Target, a ThiS family protein from Clostridia: MRVTVTFLGPAASFAGRTAAVLEVAAPATVKEILEVAANECGFRVDPAAWAVLLDGRGVPPEDWDACTVDQDCQLTVLPMLAGG

Starting nanobody (VHH), numbered sequentially along the chain: QVQLVESGGGLVQAGGSLRLSCAVSGRSSSTLAMGWFRQAPGKEREFVATILWDYDYTLYADSVKGRFTISRDTAKNMVFLQMNSLKIEDTALYYCAVLKYSEDFYLRDADNYDYWGQGTQVTVSS

Modelled complex:
């Protein structure tokens, strides 16, 4: 499957690019997709640093290992927002 | 307390354009996104567009892609919806809404938005 990973703000600086188009075997977890992105660029998988959106839905870090993707999608990485 | 005031609605002919504005007061640092939703008489409220407040990320309903553009002015605490190539089916009461960050949210889901304006009417005629 084709996964487009988009990096916003500081995430783009760490990745060295604003986006990566990845070929990932389906199905894959969000964590597995992030690990492929890390292997392709300077981005590092860090649940304390990053928030993740899957096609507009927030995926909390505790769900990265369980949330699976089985078709082409867009994953967006941005700095973790401090809750109130 | 967050308060939202929409403006810019009105009567317009099909194929025409309108620009909606939403003035936001009392916005907190926990604001993740601002969105536009609409509701036609006798129908459920539907998602139109959303924008992350701090990043260049936008999301649109398929029915408005290519015709509508959401933008914001963070210095003025304003959100805008530019509506081009309007169709009769775009007739609705348009609402501006604020989504505060939480770990469990979906940008397209109206139930995830915490604060709402009173709406501005858009009427598209043939």
């Amino acid at each position: 499957m084709r996964v487009t990973v988009t990096f916003l703000g500081p995430a783009a600086s760490f990745a060295g690019r604003t986006a990566a188009v990845l070929e990932v075997a389906a199905p894959a977890t969000v964590k597995e997709i992030l690990e492929v992105a890390a292997n392709e660029c300077g981005f590092r998988v860090d649940p304390a640093a990053w928030a993740v959106l899957l096609d507009g839905r927030g995926v909390p870090p505790e769900d990265w290992d369980a949330c699976t993707v089985d078709q082409d999608c867009q994953l967006t990485v941005l700095p973790m927002l401090a809750g109130g | 307390q967050v308060q939202l005031v929409e403006s810019g609605g009105g009567l317009v002919q099909a194929g025409g354009s309108l620009r909606l504005s939403c003035a936001v007061s009392g916005r907190s640092s926990s604001t993740l996104a601002m969105g536009w939703f609409r509701q036609a008489p006798g129908k459920e409220r539907e998602f139109v567009a959303t924008i992350l407040w701090d990043y260049d990320y936008t999301l649109y309903a398929d029915s408005v892609k290519g015709r509508f553009t959401i933008s914001r002015d963070t210095a003025k605490n304003m959100v805008f919806l530019q509506m081009n190539s309007l169709k009769i089916e775009d007739t609705a009461l348009y609402y501006c809404a604020v989504l505060k960050y939480s770990e469990d949210f979906y940008l397209r889901d109206a139930d995830n938005y915490d604060y709402w304006g009173q709406g501005t009417q858009v009427t598209v005629s043939s």

The site combines nonpolar strand residues of the target (Leu8, Leu53, Leu78, Pro79), its loop from Asp55 to Pro60, the acidic helix residues Glu62 and Asp63, and Met80 and Leu81 in another loop. The nanobody meets the strands mainly through CDR2 and runs CDR3 alongside target Gly56 to Gly58. All structures and outcomes here are model predictions, untested by experiment. Every mutation is in the binder, and each variant is compared with the current lead, initially the starting design.

The first variant, Phe105Ile, replaces a CDR3 ring that lies against target Leu53 and Gly58, while the backbone at this position hydrogen-bonds to Gly58. Predicted binding is sharply reduced. No reliable pose emerges, but a branched side chain probably cannot cover this surface as a flat ring does.

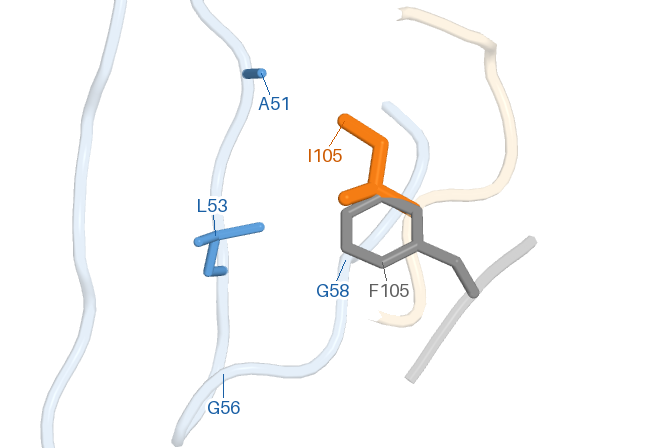
Phe105Ile near target Leu53 and Gly58, with the old side chain gray, the new one orange and target residues blue. The close-ups each come from a single predicted structure, whose polar contacts are dashed; a bond that most other predictions lack is treated as absent in the text.

The next variant combines Leu52Asn, Tyr55Phe, Asp56Thr and Tyr106Gln. In CDR2, Leu52 grazes target Leu8, Leu53 and Leu78, Tyr55 rests on target Leu8, Gly9, Leu78 and Pro79, and Asp56 has no lasting contact. In CDR3, Tyr106 lies on target Gly56 and Arg57. The combination comes out far behind in the prediction. Its placement is uncertain, and the loss cannot be assigned to any one mutation.

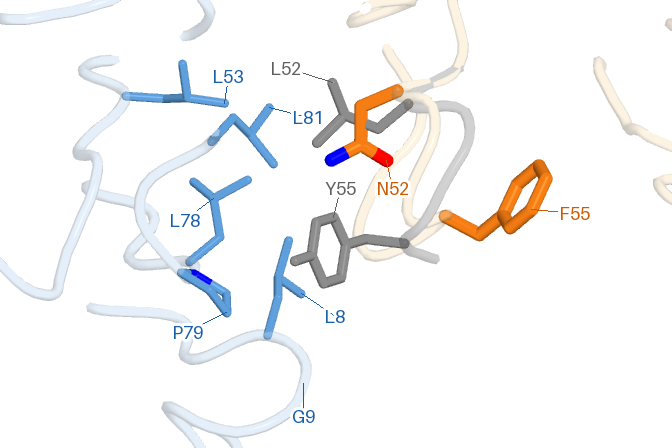
Tyr55Phe and Leu52Asn laid onto the earlier pose, near target Leu8, Leu53, Leu78 and Pro79.

Leu107Asn alters a CDR3 residue that sits against target Gly56 and shares a backbone hydrogen bond with it. Computed binding goes down steeply, and the complex is not modelled with confidence. Asparagine keeps the backbone groups, so the loss of a nonpolar side chain is the likelier cause.

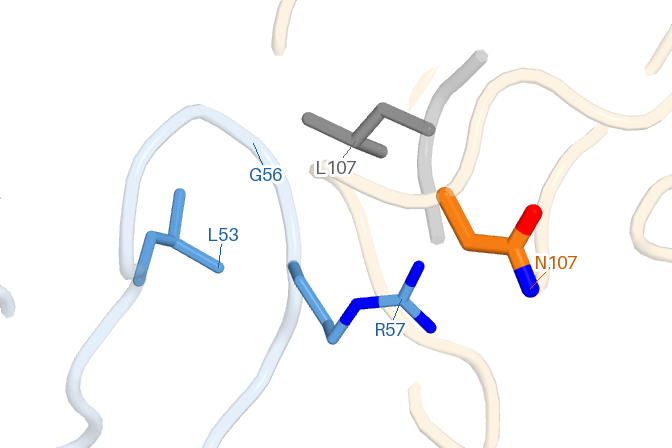
Leu107Asn laid onto the earlier pose, near target Leu53, Gly56 and Arg57.

Phe105Met exchanges the ring on target Leu53 and Gly58 for a flexible, sulfur-containing chain. It is predicted to be deleterious, though less so than isoleucine. The pose is again unreliable. Methionine may mimic the ring's reach in part, but hydrophobicity alone seems insufficient.

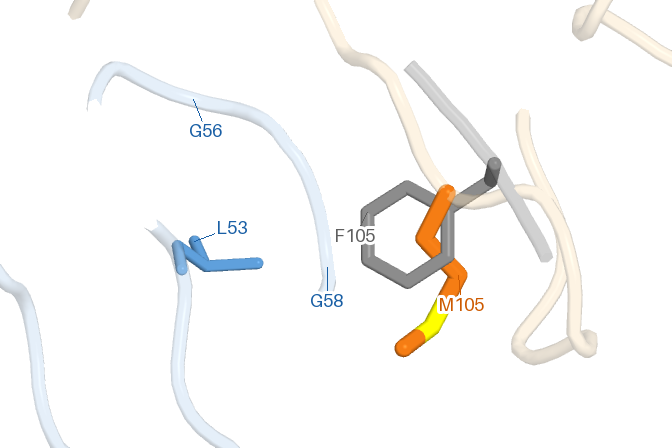
Phe105Met near target Leu53, Gly56 and Gly58.

Phe105Gly removes the side chain from the same contact with target Leu53 and Gly58. Predicted binding is greatly reduced, with no dependable pose. Glycine offers nothing to cover the leucine and may also loosen the backbone that pairs with the target loop.

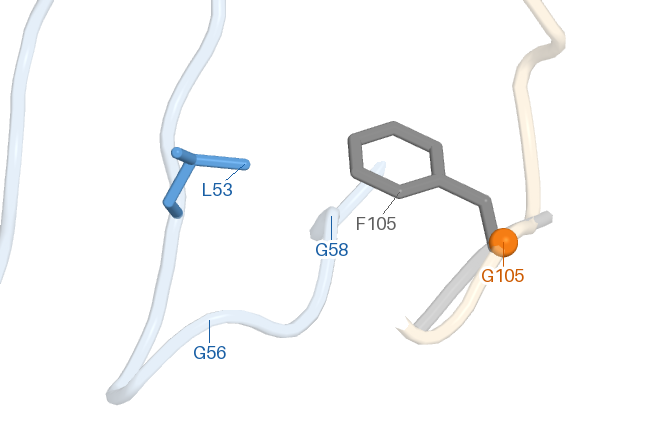
Phe105Gly laid onto the earlier pose, near target Leu53, Gly56 and Gly58.

Leu52Asn, Tyr55Leu, Phe105Ile and Tyr106Arg together alter both CDR2 residues beside target Leu8 and Leu78 and both CDR3 rings along target Gly56 to Gly58. This variant comes out far behind in the prediction and has no convincing placement. Phe105Ile does comparable damage alone, so little can be inferred about the other mutations.

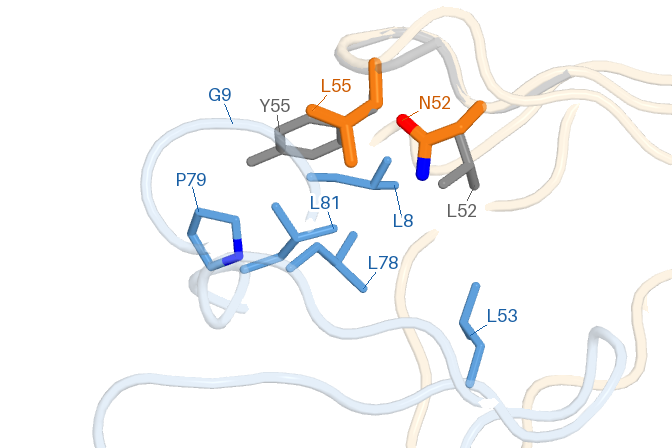
Tyr55Leu and Leu52Asn laid onto the earlier pose, near target Leu8, Leu53, Leu78 and Pro79.

Tyr106Asn puts a small amide in place of the ring lying on target Gly56 and Arg57. Computed binding goes up, and this variant becomes the current lead. Asn106 touches Arg57 but no longer Gly56. The contacts do not explain the gain, although a compact polar residue may fit more easily beside the arginine.

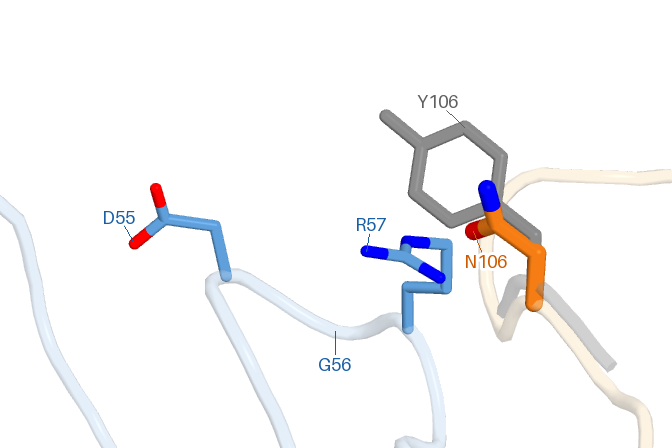
Tyr106Asn near target Asp55, Gly56 and Arg57.

Glu103Asp, Phe105Ser, Leu107Met and Arg108Lys are then combined in CDR3. Glu103 sits near the like-charged target Glu62, Phe105 and Leu107 pair with target Gly58 and Gly56, and Arg108 brushes target Asp55. The set is predicted to be strongly deleterious, and its pose is unresolved. Losing the Phe105 ring is a plausible cause, though the mutations are not separated.

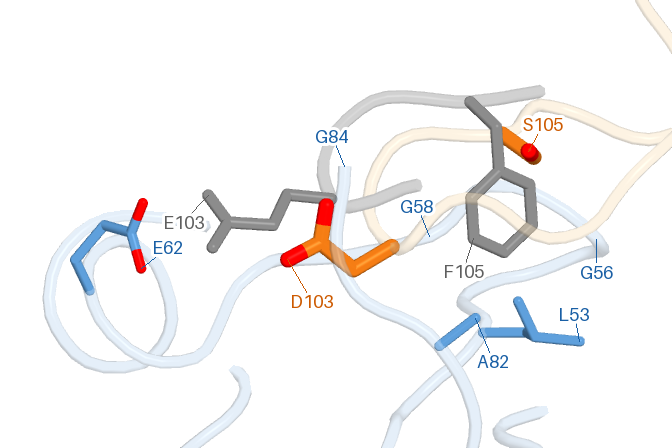
Phe105Ser and Glu103Asp near target Leu53, Gly58 and Glu62.

Leu107Val shortens the side chain against target Gly56 while keeping it nonpolar. Predicted binding is reduced. Val107 retains both the packing and the backbone hydrogen bond, while binder Tyr57 leaves target Leu53 and gains a hydrogen bond to target Gln74. The shorter, β-branched residue may subtly shift how the nanobody sits.

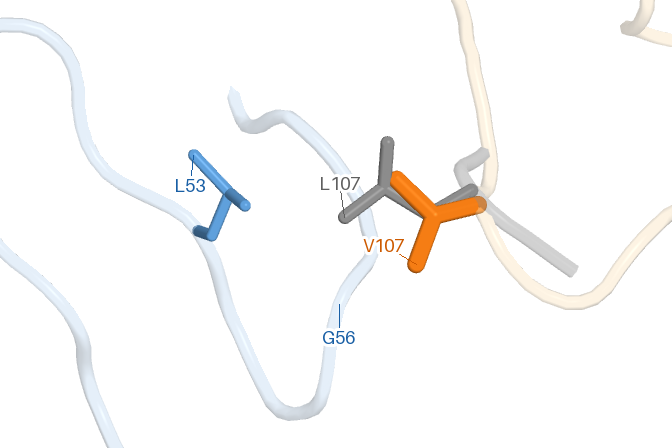
Leu107Val near target Leu53 and Gly56.

Another variant carries Ser30Asn, Tyr101Trp, Glu103Lys and Asn112Ser. Ser30 in CDR1 skims target Ala82 and Gly84, Tyr101 rests on target Leu81, Glu103 is close to target Glu62, and Asn112 makes no persistent contact. The variant comes out ahead in the prediction, and all four mutations join Asn106 in the current lead. Trp101 spans target Met80 and Leu81, Lys103 lightly touches target Pro60, Asn30 grazes target Leu81, and Ser112 stays clear. Broader nonpolar coverage and relief of charge repulsion could both help, but neither is isolated.

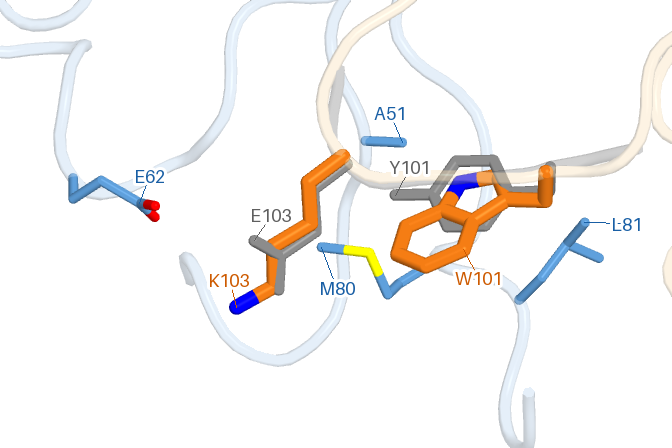
Tyr101Trp and Glu103Lys near target Ala51, Glu62, Met80 and Leu81.

Asp104Tyr changes a CDR3 residue that has no stable contact with the target. Predicted binding is improved, and the mutation is carried into the current lead. Tyr104 lies on target Pro60 and hydrogen-bonds to target Asp63. Neighboring Lys103 now settles against target Pro60 and Glu62, forming a salt bridge with the latter. The gain plausibly reflects these contacts and the removal of a negative charge near an acidic helix.

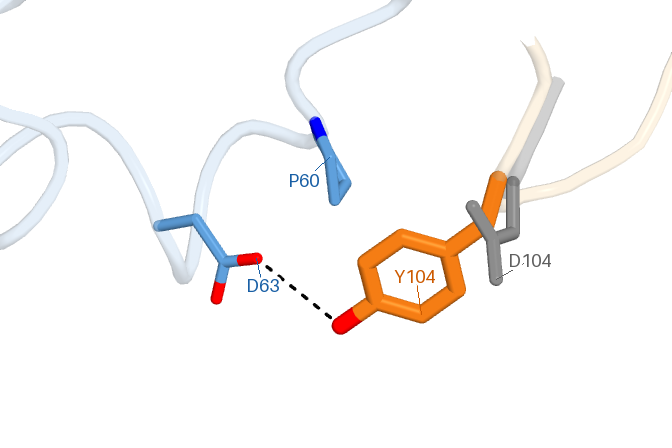
Asp104Tyr near target Pro60 and Asp63.

Tyr57Phe removes the hydroxyl from a CDR2 ring that, in the current lead, contacts target Leu8, Leu53 and Thr76. Predicted binding is essentially unchanged, and the lead keeps tyrosine. Phe57 stays on Leu8 and Thr76 but loses Leu53, suggesting that the hydroxyl adds little at this stage.

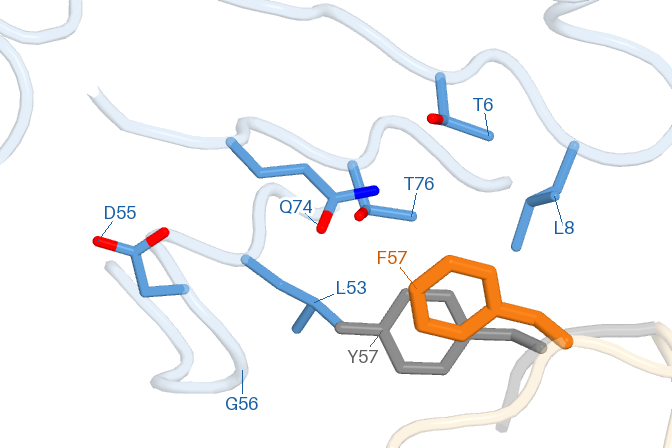
Tyr57Phe near target Leu8, Leu53 and Thr76.

Tyr104Gln replaces the residue that covers target Pro60 and hydrogen-bonds to target Asp63. Computed binding goes down. Gln104 still touches the proline, but the hydrogen bond is gone. Since glutamine is also uncharged, tyrosine's advantage appears to involve its ring and hydroxyl as well as the absence of a negative charge.

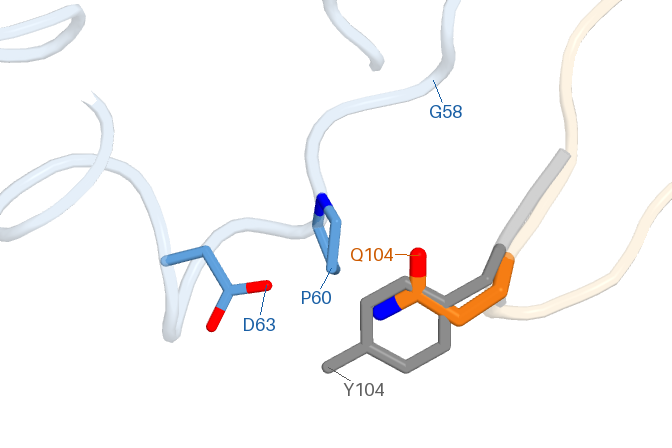
Tyr104Gln near target Gly58, Pro60 and Asp63.

Leu52Thr modifies the CDR2 residue in glancing contact with target Leu8, Leu53 and Leu78. It is predicted to be deleterious. Thr52 has no regular contact, and a new hydrogen bond from binder Arg108 to the backbone of target Asp55 does not compensate. Leucine may fill out the nonpolar patch or support the neighboring rings.

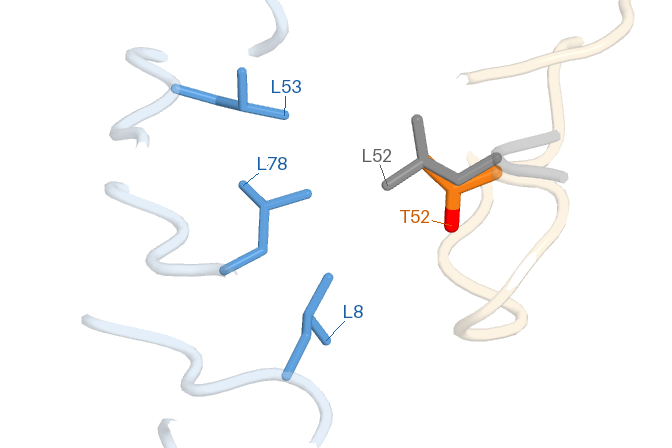
Leu52Thr near target Leu8, Leu53 and Leu78.

Tyr55Gly deletes the ring that rests on target Leu8, Gly9, Leu78 and Pro79. The variant comes out far behind in the prediction. Gly55 makes no lasting contact, and binder Tyr57 also loses target Leu8. Tyr55 therefore seems both to cover this patch and to help position the rest of CDR2.

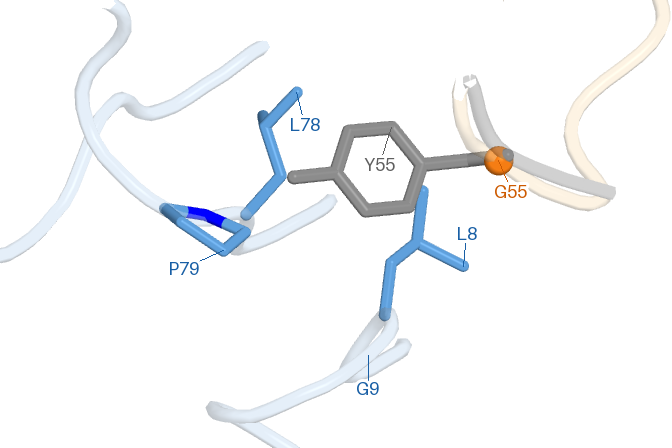
Tyr55Gly near target Leu8, Gly9, Leu78 and Pro79.

Leu107Asn is next applied to the current lead, where leucine still packs against and hydrogen-bonds to target Gly56. Predicted binding is again greatly reduced, and no trustworthy pose results. The contacts gained elsewhere apparently cannot offset a polar side chain here.

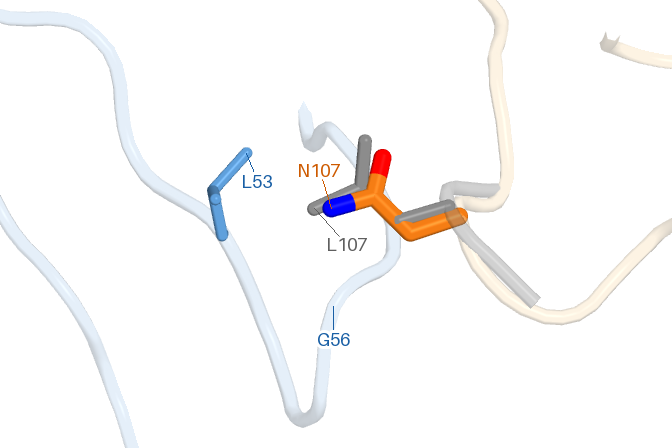
Leu107Asn near target Leu53 and Gly56.

The best design overall carries Ser30Asn, Tyr101Trp, Glu103Lys, Asp104Tyr, Tyr106Asn and Asn112Ser. It comes out far ahead of the start in the prediction, with moderate confidence in the modelled interface.

Final sequence: QVQLVESGGGLVQAGGSLRLSCAVSGRSSNTLAMGWFRQAPGKEREFVATILWDYDYTLYADSVKGRFTISRDTAKNMVFLQMNSLKIEDTALYYCAVLKWSKYFNLRDADSYDYWGQGTQVTVSS

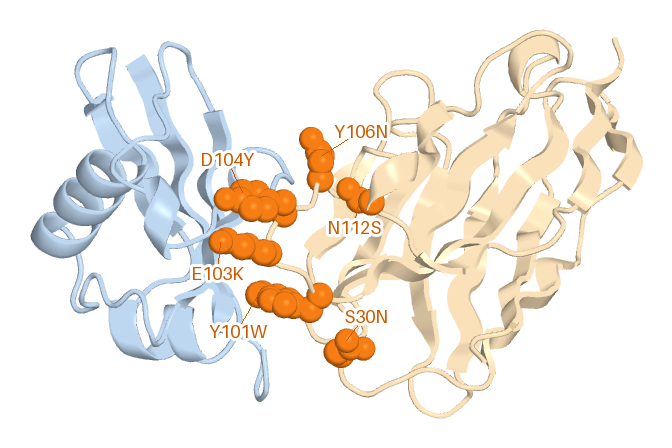
The final complex, with the target pale blue, the binder pale orange and side chains that differ from the start as orange spheres.

For this target, the predictions favor a CDR3 whose backbone pairs with target Gly56 and Gly58, with phenylalanine at binder position 105 covering target Leu53 and leucine at 107. In CDR2, they favor a ring at 55 over target Leu8, Gly9, Leu78 and Pro79, leucine at 52, and either tyrosine or phenylalanine at 57.

Toward the acidic helix, the preferred residue is tyrosine at binder position 104, reaching target Pro60 and Asp63, and a small amide is preferred to tyrosine at 106, beside target Arg57. Lysine at 103, paired with target Glu62, and tryptophan at 101, finally resting on target Ala51 and Leu81, suit their surroundings but are supported only as part of a group. The predictions argue against nonaromatic residues at 105, shorter or polar residues at 52 and 107, loss of the side chain at 55 and, more tentatively, negative charge facing target Glu62 and Asp63.